The target is a Mycobacteriales protein of the polyketide cyclase / dehydrase and lipid transport family.

Target sequence: MERLPYIDEHAIAIHASPDDTWSALLRKTCRDPADPTTVPVGFKLEEATAPRRLALKGRHLFAIYRLVFELDPEPHGVRLRALTFAAFPGLRGRMYRALVIGSGGHRVVVRRMLRRVAAQVASPYSHSRQGRRP

Starting antibody Fv, numbered sequentially along each chain: VH: EVQLVQSGAEVKKPGSSVKVSCKASGGYSGNLVISWVRQAPGQGLEWMGVIVPSEDEINYAQKFQGRVTITADESTSTAYMELSSLRSEDTAVYYCARVSKFHVFNLVLDYWGQGTLVTVSS VL: NFMLTQPHSVSESPGKTVTISCTRSSGSIRDSPVQWYQQRPGSAPTTVIYDAFDRPSGVPDRFSGSIDSSSNSASLTISGLKTEDEADYYCQSIDADEFDYVFGGGTKLTVL

Co-folded model of the target and the binder:
């Protein structure tokens, strides 16, 4: 049994319920939010325990990885955390690690993902309703 | 806005070398990560290699291994690509492009220089 | 090592919809992310789709991407065609074994 090295953790405070935050997380990470197995290309679903934990795993290019989202309830909302565990095997993996982790790009991307979930919670119906006026 | 400005067009003889520069300017932030891509006249895009100066990491496409040298100067935000033992089939527009991430672990060429025409003729 | 095959050219009238295919020769199209670049004549490429489905900020929503696992292909779809969409379009993926950016041969889109 292999444990992947810890890489980092990023967090954002979201002023919404755990259930609303969970729905926004799925809308942001899944092609079909009603089906959490529809994760992005290169990922596989490891765990989806609503509204607390979403874990993705697999091989993405030259990385073997786990990306774990955890929702921690707080008095006025939720603390959404993204935890990254990854290995970068071989010489190609070393180069990929430099491009993704060493460059700072991973941190920028993960923090942007968290902000996009927060924004999705703020506007859950922005494009799902075009209707008649009364 | 981030801009990548490349050095001017060059005319070279077979067997010589060319060195193209790529300077990042404007609102650029974060670490400089530059790929080089070429395009022969009327042809498609061909990746040459990438440099991550902050990590001292360089990777070359197998096709160019041994002929291409990619370097960078972080203090001037400038990357360089040198191609040696030029042949007529090396006539192309050479682009630098910033490697950026729109999604976790993805590597996208999201901003490109204007291109540098290198013509190899006798 | 794999190749990405695109049609050499496609054409369609303004206001209509066009789809450009990108077929992977070996291994699964789903093994690596797929990007789409637009290159207008005399200009450098720009990104219109990344991760097979997603648009960068500033790209109109009439540009969309898809994956078809049964044909081992990705597709770029442009609806509501405009004359400024006339360009060369390249798909791109990454060879997970060799760390190479692999480009399709390109598709010339003509808007008639």
């Amino acid at each position: 049994m292999e444990r992947l090295p810890y890489i980092d953790e990023h967090a954002i405070a979201i002023h919404a319920s755990p259930d609303d935050t969970w729905s926004a997380l799925l809308r942001k990470t899944c092609r079909d939010p009603a089906d959490p197995t529809t994760v992005p290309v290169g990922f596989k679903l490891e765990e989806a325990t609503a509204p607390r934990r979403l874990a993705l795993k697999g091989r993405h290019l030259f990385a073997i990885y786990r990306l774990v989202f955890e929702l921690d309830p707080e008095p006025h909302g939720v603390r959404l955390r993204a935890l990254t565990f990854a290995a970068f095997p071989g010489l190609r993996g070393r180069m990929y690690r430099a491009l993704v982790i060493g460059s700072g790009g991973h941190r920028v991307v993960v923090r942007r993902m968290l902000r996009r979930v927060a924004a999705q919670v703020a506007s859950p119906y922005s494009h799902s309703r075009q209707g008649r006026r009364p | 806005e981030v801009q990548l400005v490349q050095s001017g067009a060059e005319v070279k003889k077979p067997g010589s070398s060319v060195k193209v520069s790529c300077k990042a300017s404007g609102g650029y932030s974060g670490n400089l990560v530059i790929s080089w891509v070429r395009q022969a006249p009327g042809q498609g895009l061909e990746w040459m290699g990438v440099i991550v100066p902050s990590e001292d990491e360089i990777n070359y496409a197998q096709k160019f291994q041994g002929r291409v040298t990619i370097t960078a100067d972080e203090s001037t935000s400038t990357a360089y690509m040198e191609l040696s033992s030029l042949r007529s089939e090396d006539t192309a527009v050479y682009y630098c492009a910033r490697v950026s991430k729109f999604h976790v672990f993805n590597l996208v060429l999201d901003y490109w220089g204007q291109g540098t025409l290198v013509t190899v003729s006798s | 090592n794999f190749m990405l095959t695109q049609p050499h050219s496609v054409s369609e009238s303004p206001g209509k919809t066009v789809t450009i295919s990108c077929t992977r020769s070996s291994g699964s199209i789903r093994d690596s992310p797929v990007q789409w670049y637009q290159q207008r004549p005399g200009s450098a490429p720009t990104t219109v789709i990344y991760d097979a489905f997603d648009r960068p900020s500033g790209v109109p929503d009439r540009f969309s991407g898809s994956i078809d696992s049964s044909s081992n292909s990705a597709s770029l779809t442009i609806s509501g065609l405009k004359t400024e969409d006339e360009a060369d379009y390249y798909c791109q993926s990454i060879d997970a074994d060799e760390f190479d950016y692999v480009f399709g041969g390109g598709t010339k889109l003509t808007v008639l």

All structures and effects described here came from comparing computed models, and none was measured.

## Variant 1

The light-chain D54Q/F99H variant was predicted to bind far worse than the starting design, which remained the reference. Light-chain D54 had no stable contact, whereas F99 lay against target F62, Y96 and L99. A smaller, more polar histidine probably suited that hydrophobic patch poorly, but the variant could not be placed reliably and the swaps were not separated.

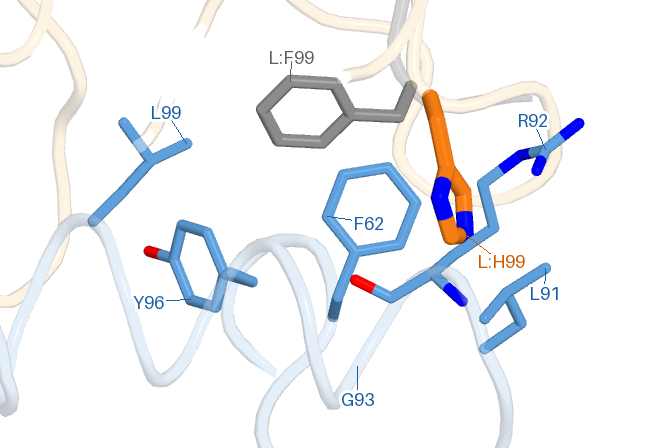
Light-chain F99H overlaid on the reference pose, with the old side chain gray, the new one orange and target residues, including F62, Y96 and L99, blue. Dashes in these pictures mark polar contacts in a single prediction; the text follows the consensus of the predictions, so the two can differ.

## Variant 2

With heavy-chain S54T/F105M and light-chain F99K in place, modelled binding was far looser, with no dependable pose. Heavy-chain S54 had only grazed the target, but F105 had contacted target H60, Y65, F88, Y96 and V100. Losing that ring could have been costly, as could putting a charged lysine into the hydrophobic site of light-chain F99.

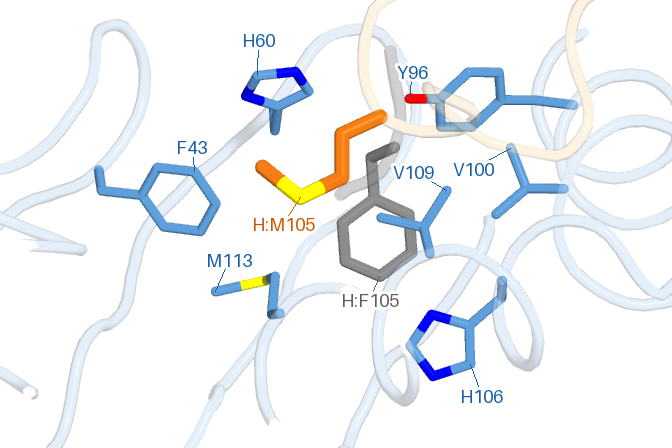
Heavy-chain F105M overlaid on the reference pose, near target H60, Y96 and V100.

## Variant 3

Light-chain F53Y/E98T left the predicted hold about as it was, and the reference stayed. The tyrosine rested on target V41, which phenylalanine had only brushed, while the threonine gave up a salt bridge to target R92. Heavy-chain K101 gained target H106, and heavy-chain V50 lost target L99. Either gains and losses cancelled, or none mattered much.

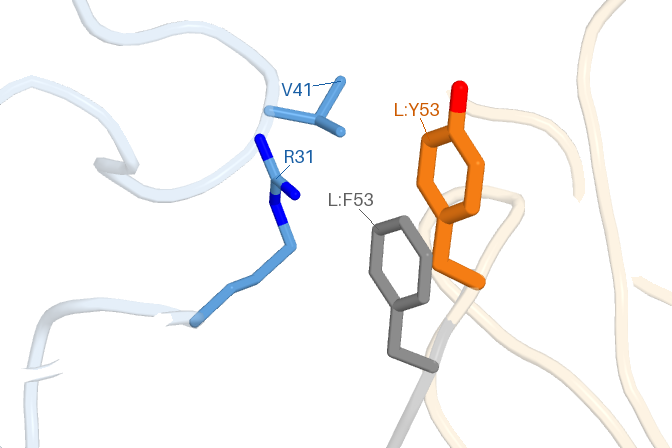
Light-chain F53Y beside target R31 and V41.

## Variant 4

The heavy-chain V50T/H103M variant was computed to bind far worse. In the reference, V50 met target L99 and H103 met target P40. Threonine would bring a hydroxyl next to a leucine, and methionine would replace a flat ring with a flexible chain. Without a trustworthy pose, the contacts could not show which mattered.

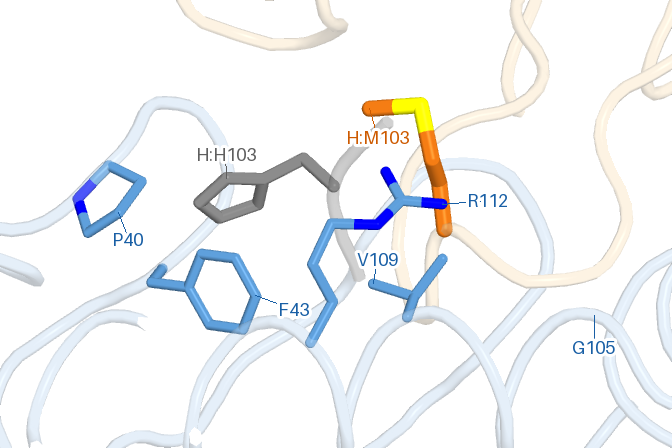
Heavy-chain H103M overlaid on the reference pose, near target P40, F43 and V109.

## Variant 5

Once light-chain F53Y/A96T was introduced, predicted binding was far tighter, and this became the reference. Light-chain A96 had reached only target L61, whereas the branched threonine covered both L61 and F62. Light-chain Y53 made no lasting contact, so the threonine looked the likelier contributor, though it was never tested alone.

The heavy-chain CDR-H3 contacts shifted too. F102 gained target V108 and R112, and V104 gained target V100, while F105 left target H60 and F88. Some of the benefit may therefore have come from the interface settling differently.

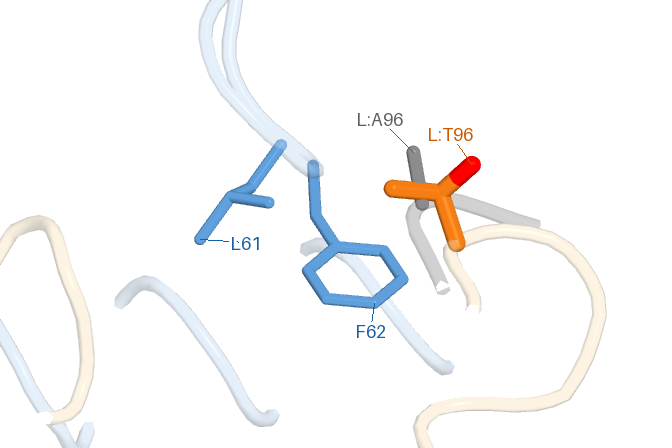
Light-chain A96T beside target L61 and F62.

## Variant 6

Heavy-chain N106T with light-chain E98T loosened the modelled hold. The asparagine had hydrogen-bonded to target H60, which the threonine scarcely reached, perhaps because its polar group sits closer to the backbone. Light-chain T98 gained a backbone hydrogen bond to target R92. Heavy-chain K101 also gained packing, but heavy-chain F102 and V104 lost the contacts they had acquired in variant 5.

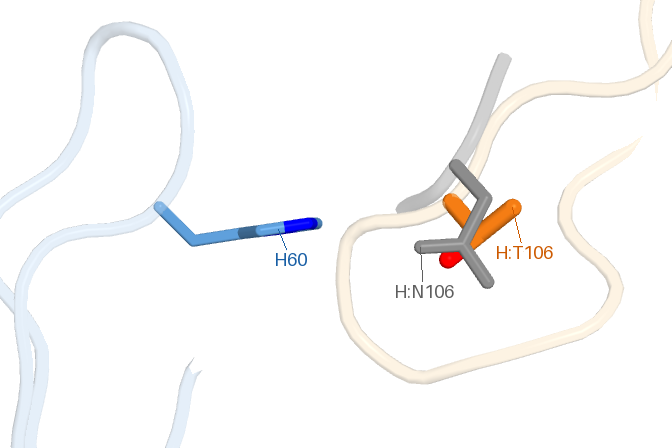
Heavy-chain N106T beside target H60.

## Variant 7

The heavy-chain V52Q/L107Y variant was predicted to bind far worse and had no reliable placement. V52 had sat on target A98 and L99, and L107 among target L61, Y96 and L99. Both swaps brought larger, more polar side chains toward the same leucine, so crowding or buried polar groups were plausible causes.

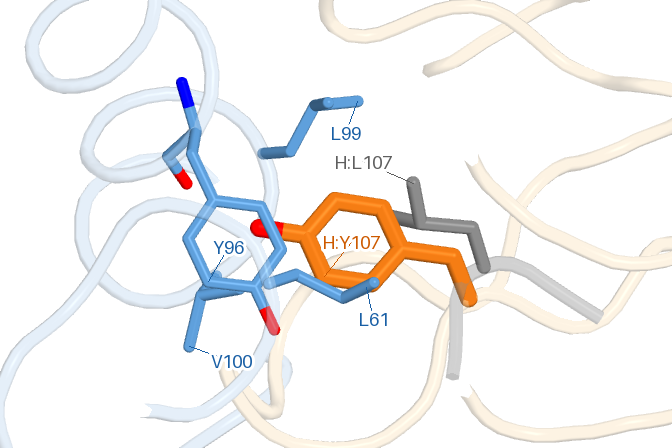
Heavy-chain L107Y overlaid on the reference pose, among target L61, Y96, L99 and V100.

## Variant 8

With heavy-chain N31V/I58L/L107Y, computed binding was far looser and the pose uncertain. N31 had rested on target S103, and I58 had only skimmed target M95. The tyrosine shared with variant 7 suggested that the site of heavy-chain L107 had little room for a ring, although other swaps accompanied it both times.

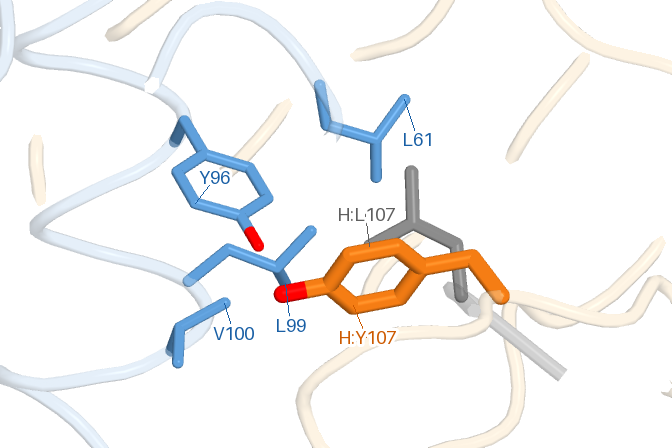
Heavy-chain L107Y with target L61, Y96, L99 and V100.

## Variant 9

Heavy-chain N59V/V104I with light-chain D51T left the predicted hold far looser. Heavy-chain N59 had contacted target M95, and heavy-chain V104 had lain against target V100 and G105, while light-chain D51 had no consistent partner. Even one extra carbon might crowd a valine site so close to a helix, but no credible pose emerged and the cause stayed unresolved.

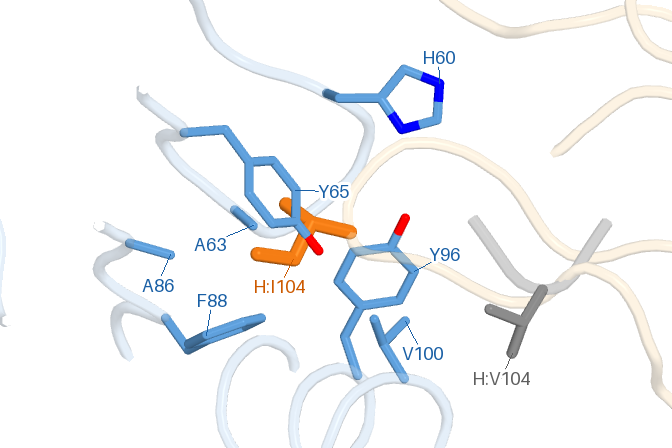
Heavy-chain V104I overlaid on the reference pose, with target H60, Y65, F88, Y96 and V100.

## Variant 10

The variant pairing heavy-chain N106V with light-chain P33L was modelled to bind far worse, with no well-defined pose. Valine cannot make the side-chain hydrogen bond that the asparagine formed with target H60. The proline had fitted against target H60 and L61, and leucine would alter both its bulk and its backbone constraint. Either swap could have disturbed the grip on this stretch.

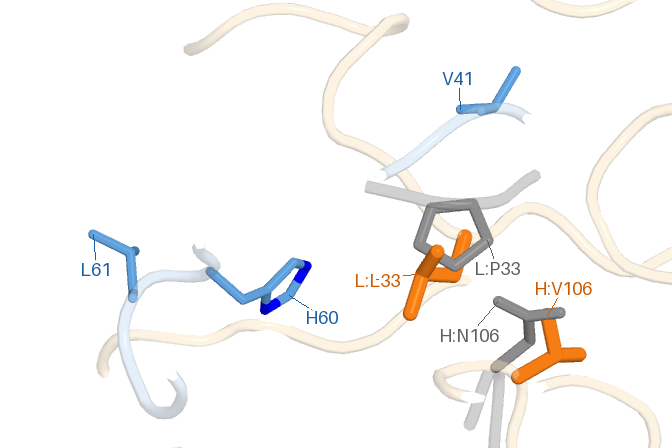
Light-chain P33L and heavy-chain N106V around target V41, H60 and L61.

## Variant 11

Once heavy-chain E55Y/E57M/F102E was in place, predicted binding was tighter, and this became the reference. Y55 kept the glutamate's contacts with target A98 and G102. M57 gave up a salt bridge to target R94 and instead lay along R94 and M95, a reasonable fit for a flexible, nonpolar side chain. E102 only grazed target V108 and R112, where phenylalanine had packed, though its charge might have complemented the arginine. The contacts alone did not clearly explain the gain.

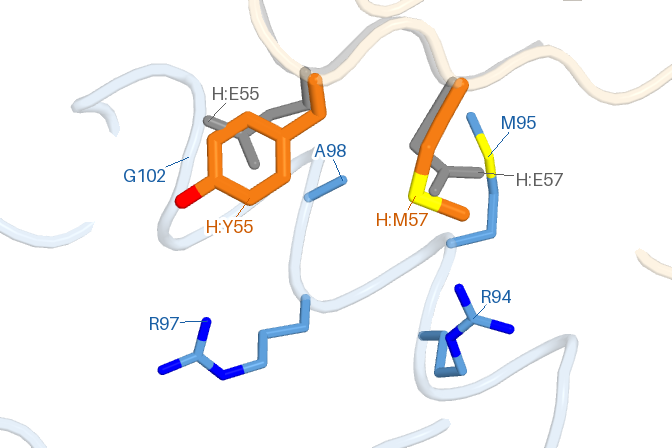
Heavy-chain E55Y/E57M beside target R94, M95, A98 and G102.

## Variant 12

Heavy-chain V104H with light-chain S32I made the computed hold far looser. The histidine kept the valine's contacts with target V100 and G105, and added target V109 and a hydrogen bond to the backbone of target H106. However, neighbouring heavy-chain F105 lost its packing against target H106 and V109 and leaned on H60, suggesting that the histidine had displaced it. Light-chain I32 lost the serine's faint contact with target L61.

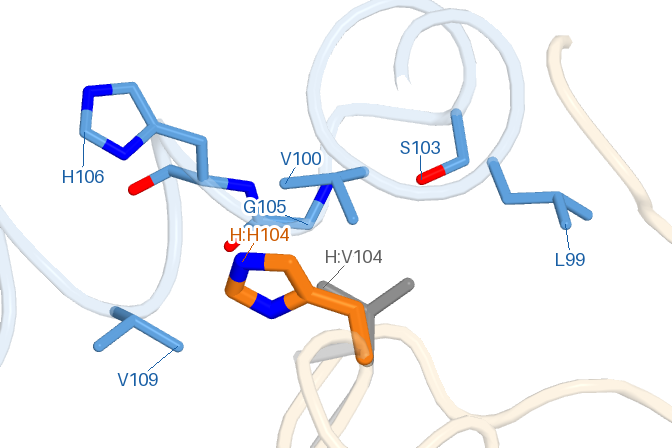
Heavy-chain V104H among target V100, G105, H106 and V109.

## Variant 13

The variant combining heavy-chain N31S/I58W with light-chain F99L was predicted to bind worse. Heavy-chain S31 still met target S103, and W58 stayed marginal to target M95. The leucine retained target F62, M95, Y96 and L99 but lost R92, while light-chain I94 and T96 lost target F62 and L61, respectively. Leucine seemed to preserve the patch's chemistry without filling it as phenylalanine had. A new hydrogen bond from heavy-chain Y55 to target R97 evidently did not compensate.

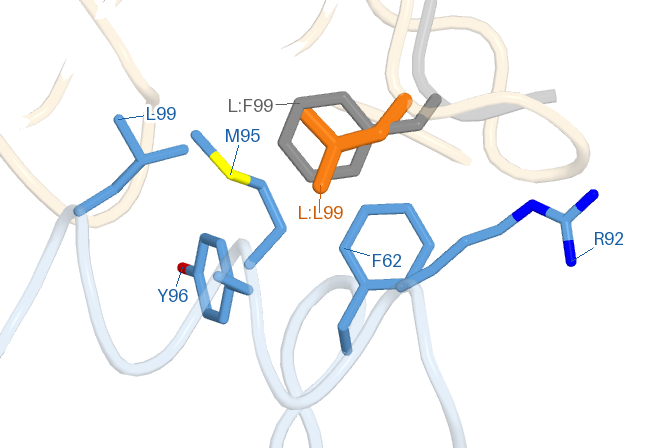
Light-chain F99L among target F62, R92, M95, Y96 and L99.

## Variant 14

With heavy-chain V33Y and light-chain S32W, modelled binding was looser. The tyrosine kept the valine's contact with target L99 and added hydrogen bonds to the backbone of target G102 and S103. The tryptophan covered target L61 and F62, where serine had hardly reached. Despite these and other gains, heavy-chain L107 lost target L99, and light-chain I94 and T96 lost target L61. The large rings may have won their contacts at the expense of better ones.

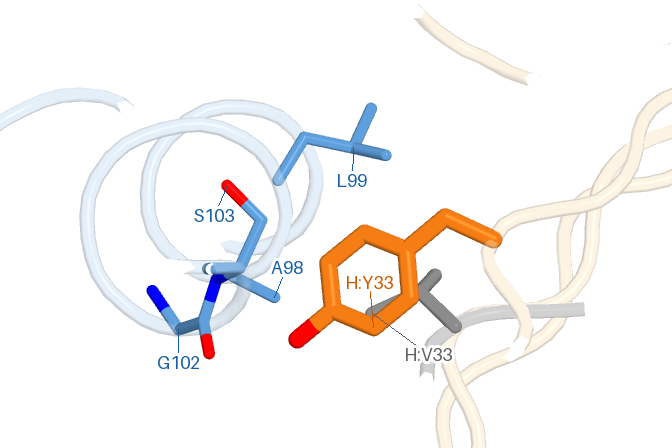
Heavy-chain V33Y beside target A98, L99, G102 and S103.

## Variant 15

Heavy-chain M57L/F105G left the predicted hold far looser. Glycine preserved the backbone hydrogen bonds to target H60 and Y96 but removed the ring that had lain on target V100, H106 and V109. L57 kept target M95 and lost R94. The vacated hydrophobic site, perhaps with a floppier loop, was the likelier cost, and the backbone bonds were not enough to offset it.

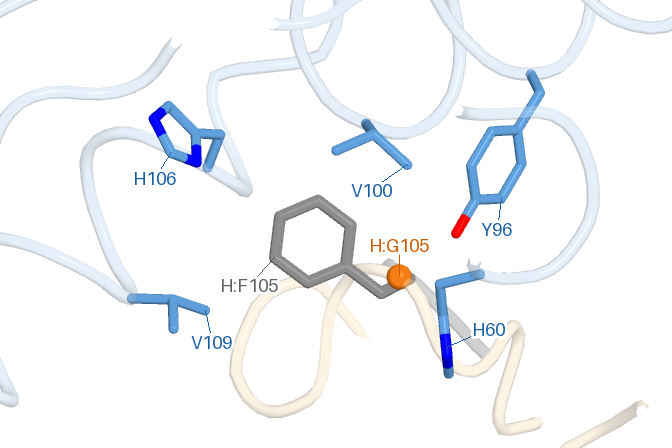
Heavy-chain F105G with target H60, Y96, V100, H106 and V109.

## Variant 16

The variant carrying heavy-chain N31S and light-chain F99S was computed to bind far worse and could not be positioned with confidence. The asparagine had touched target S103, while the phenylalanine had spanned target F62, R92, M95, Y96 and L99. Heavy-chain N31S had also appeared in the milder loss of variant 13, which pointed toward the light-chain serine being too small and polar for its site.

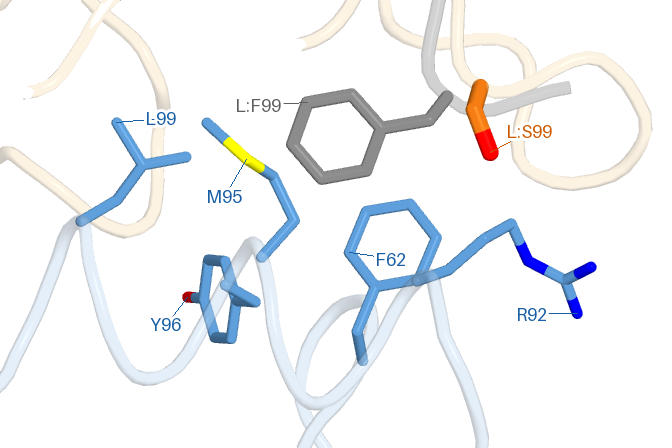
Light-chain F99S overlaid on the reference pose, among target F62, M95, Y96 and L99.

## Variant 17

Once heavy-chain Y55E/K101M was introduced, predicted binding was tighter, and this became the reference. Position 55 returned to glutamate with the same contacts, target A98 and G102. Where K101 had met only target G105, methionine also reached S103 and V108, and heavy-chain N31 gained a backbone-to-backbone hydrogen bond with target S103. An uncharged chain plausibly sat better against this surface, although the swaps were not tested separately.

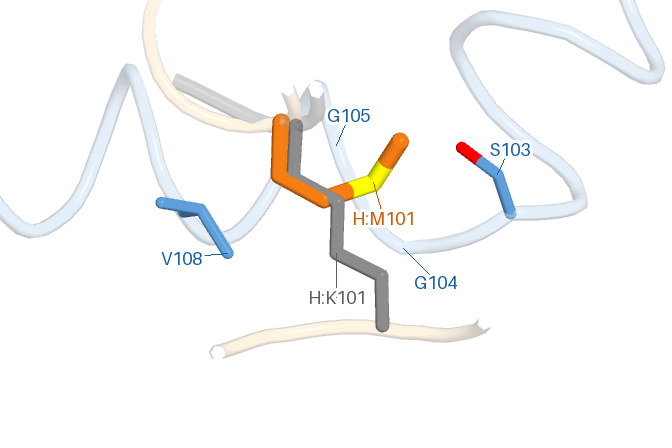
Heavy-chain K101M beside target S103, G104, G105 and V108.

## The resulting design

Variant 17 was the best overall and was predicted to bind far better than the start. It carried heavy-chain E57M/K101M/F102E and light-chain F53Y/A96T.

Final sequence: VH: EVQLVQSGAEVKKPGSSVKVSCKASGGYSGNLVISWVRQAPGQGLEWMGVIVPSEDMINYAQKFQGRVTITADESTSTAYMELSSLRSEDTAVYYCARVSMEHVFNLVLDYWGQGTLVTVSS VL: NFMLTQPHSVSESPGKTVTISCTRSSGSIRDSPVQWYQQRPGSAPTTVIYDAYDRPSGVPDRFSGSIDSSSNSASLTISGLKTEDEADYYCQSIDTDEFDYVFGGGTKLTVL

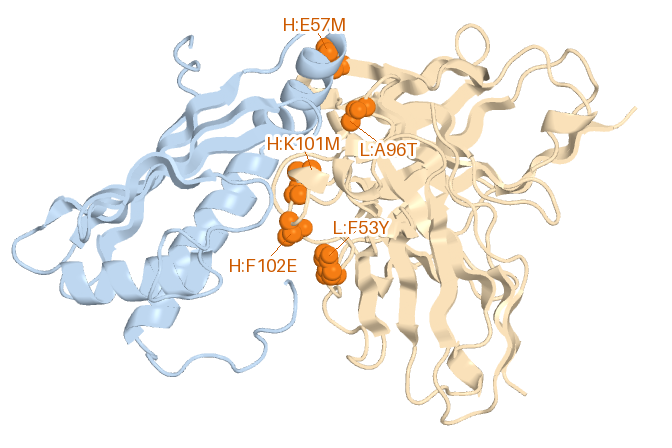
The whole final complex, with the target pale blue, the binder pale orange and side chains that differ from the start as orange spheres.

## What the predictions favor

The predictions favor closely fitted, mostly nonpolar packing on target L61 and F62 and the largely helical stretch from R92 to V109. Because swaps always came in groups, each positional preference is an inference. Phenylalanines at light-chain 99 and heavy-chain 105 appear to anchor the interface, supported by aliphatic side chains at heavy-chain V52, V104 and L107. Compact light-chain P33, I94 and T96 suit the target L61 loop, while flexible methionines suit heavy-chain 57 and 101. Among polar contacts, the hydrogen bond from heavy-chain N106 to target H60 looks most worth keeping, whereas the salt bridges to target R92 and R94 seem negotiable.

The models disfavor shrinking either phenylalanine, putting polar or charged groups against target Y96 and L99, and adding bulk at heavy-chain 33, 104 or 107 or light-chain 32. A new contact is best judged by whether its neighbours keep theirs.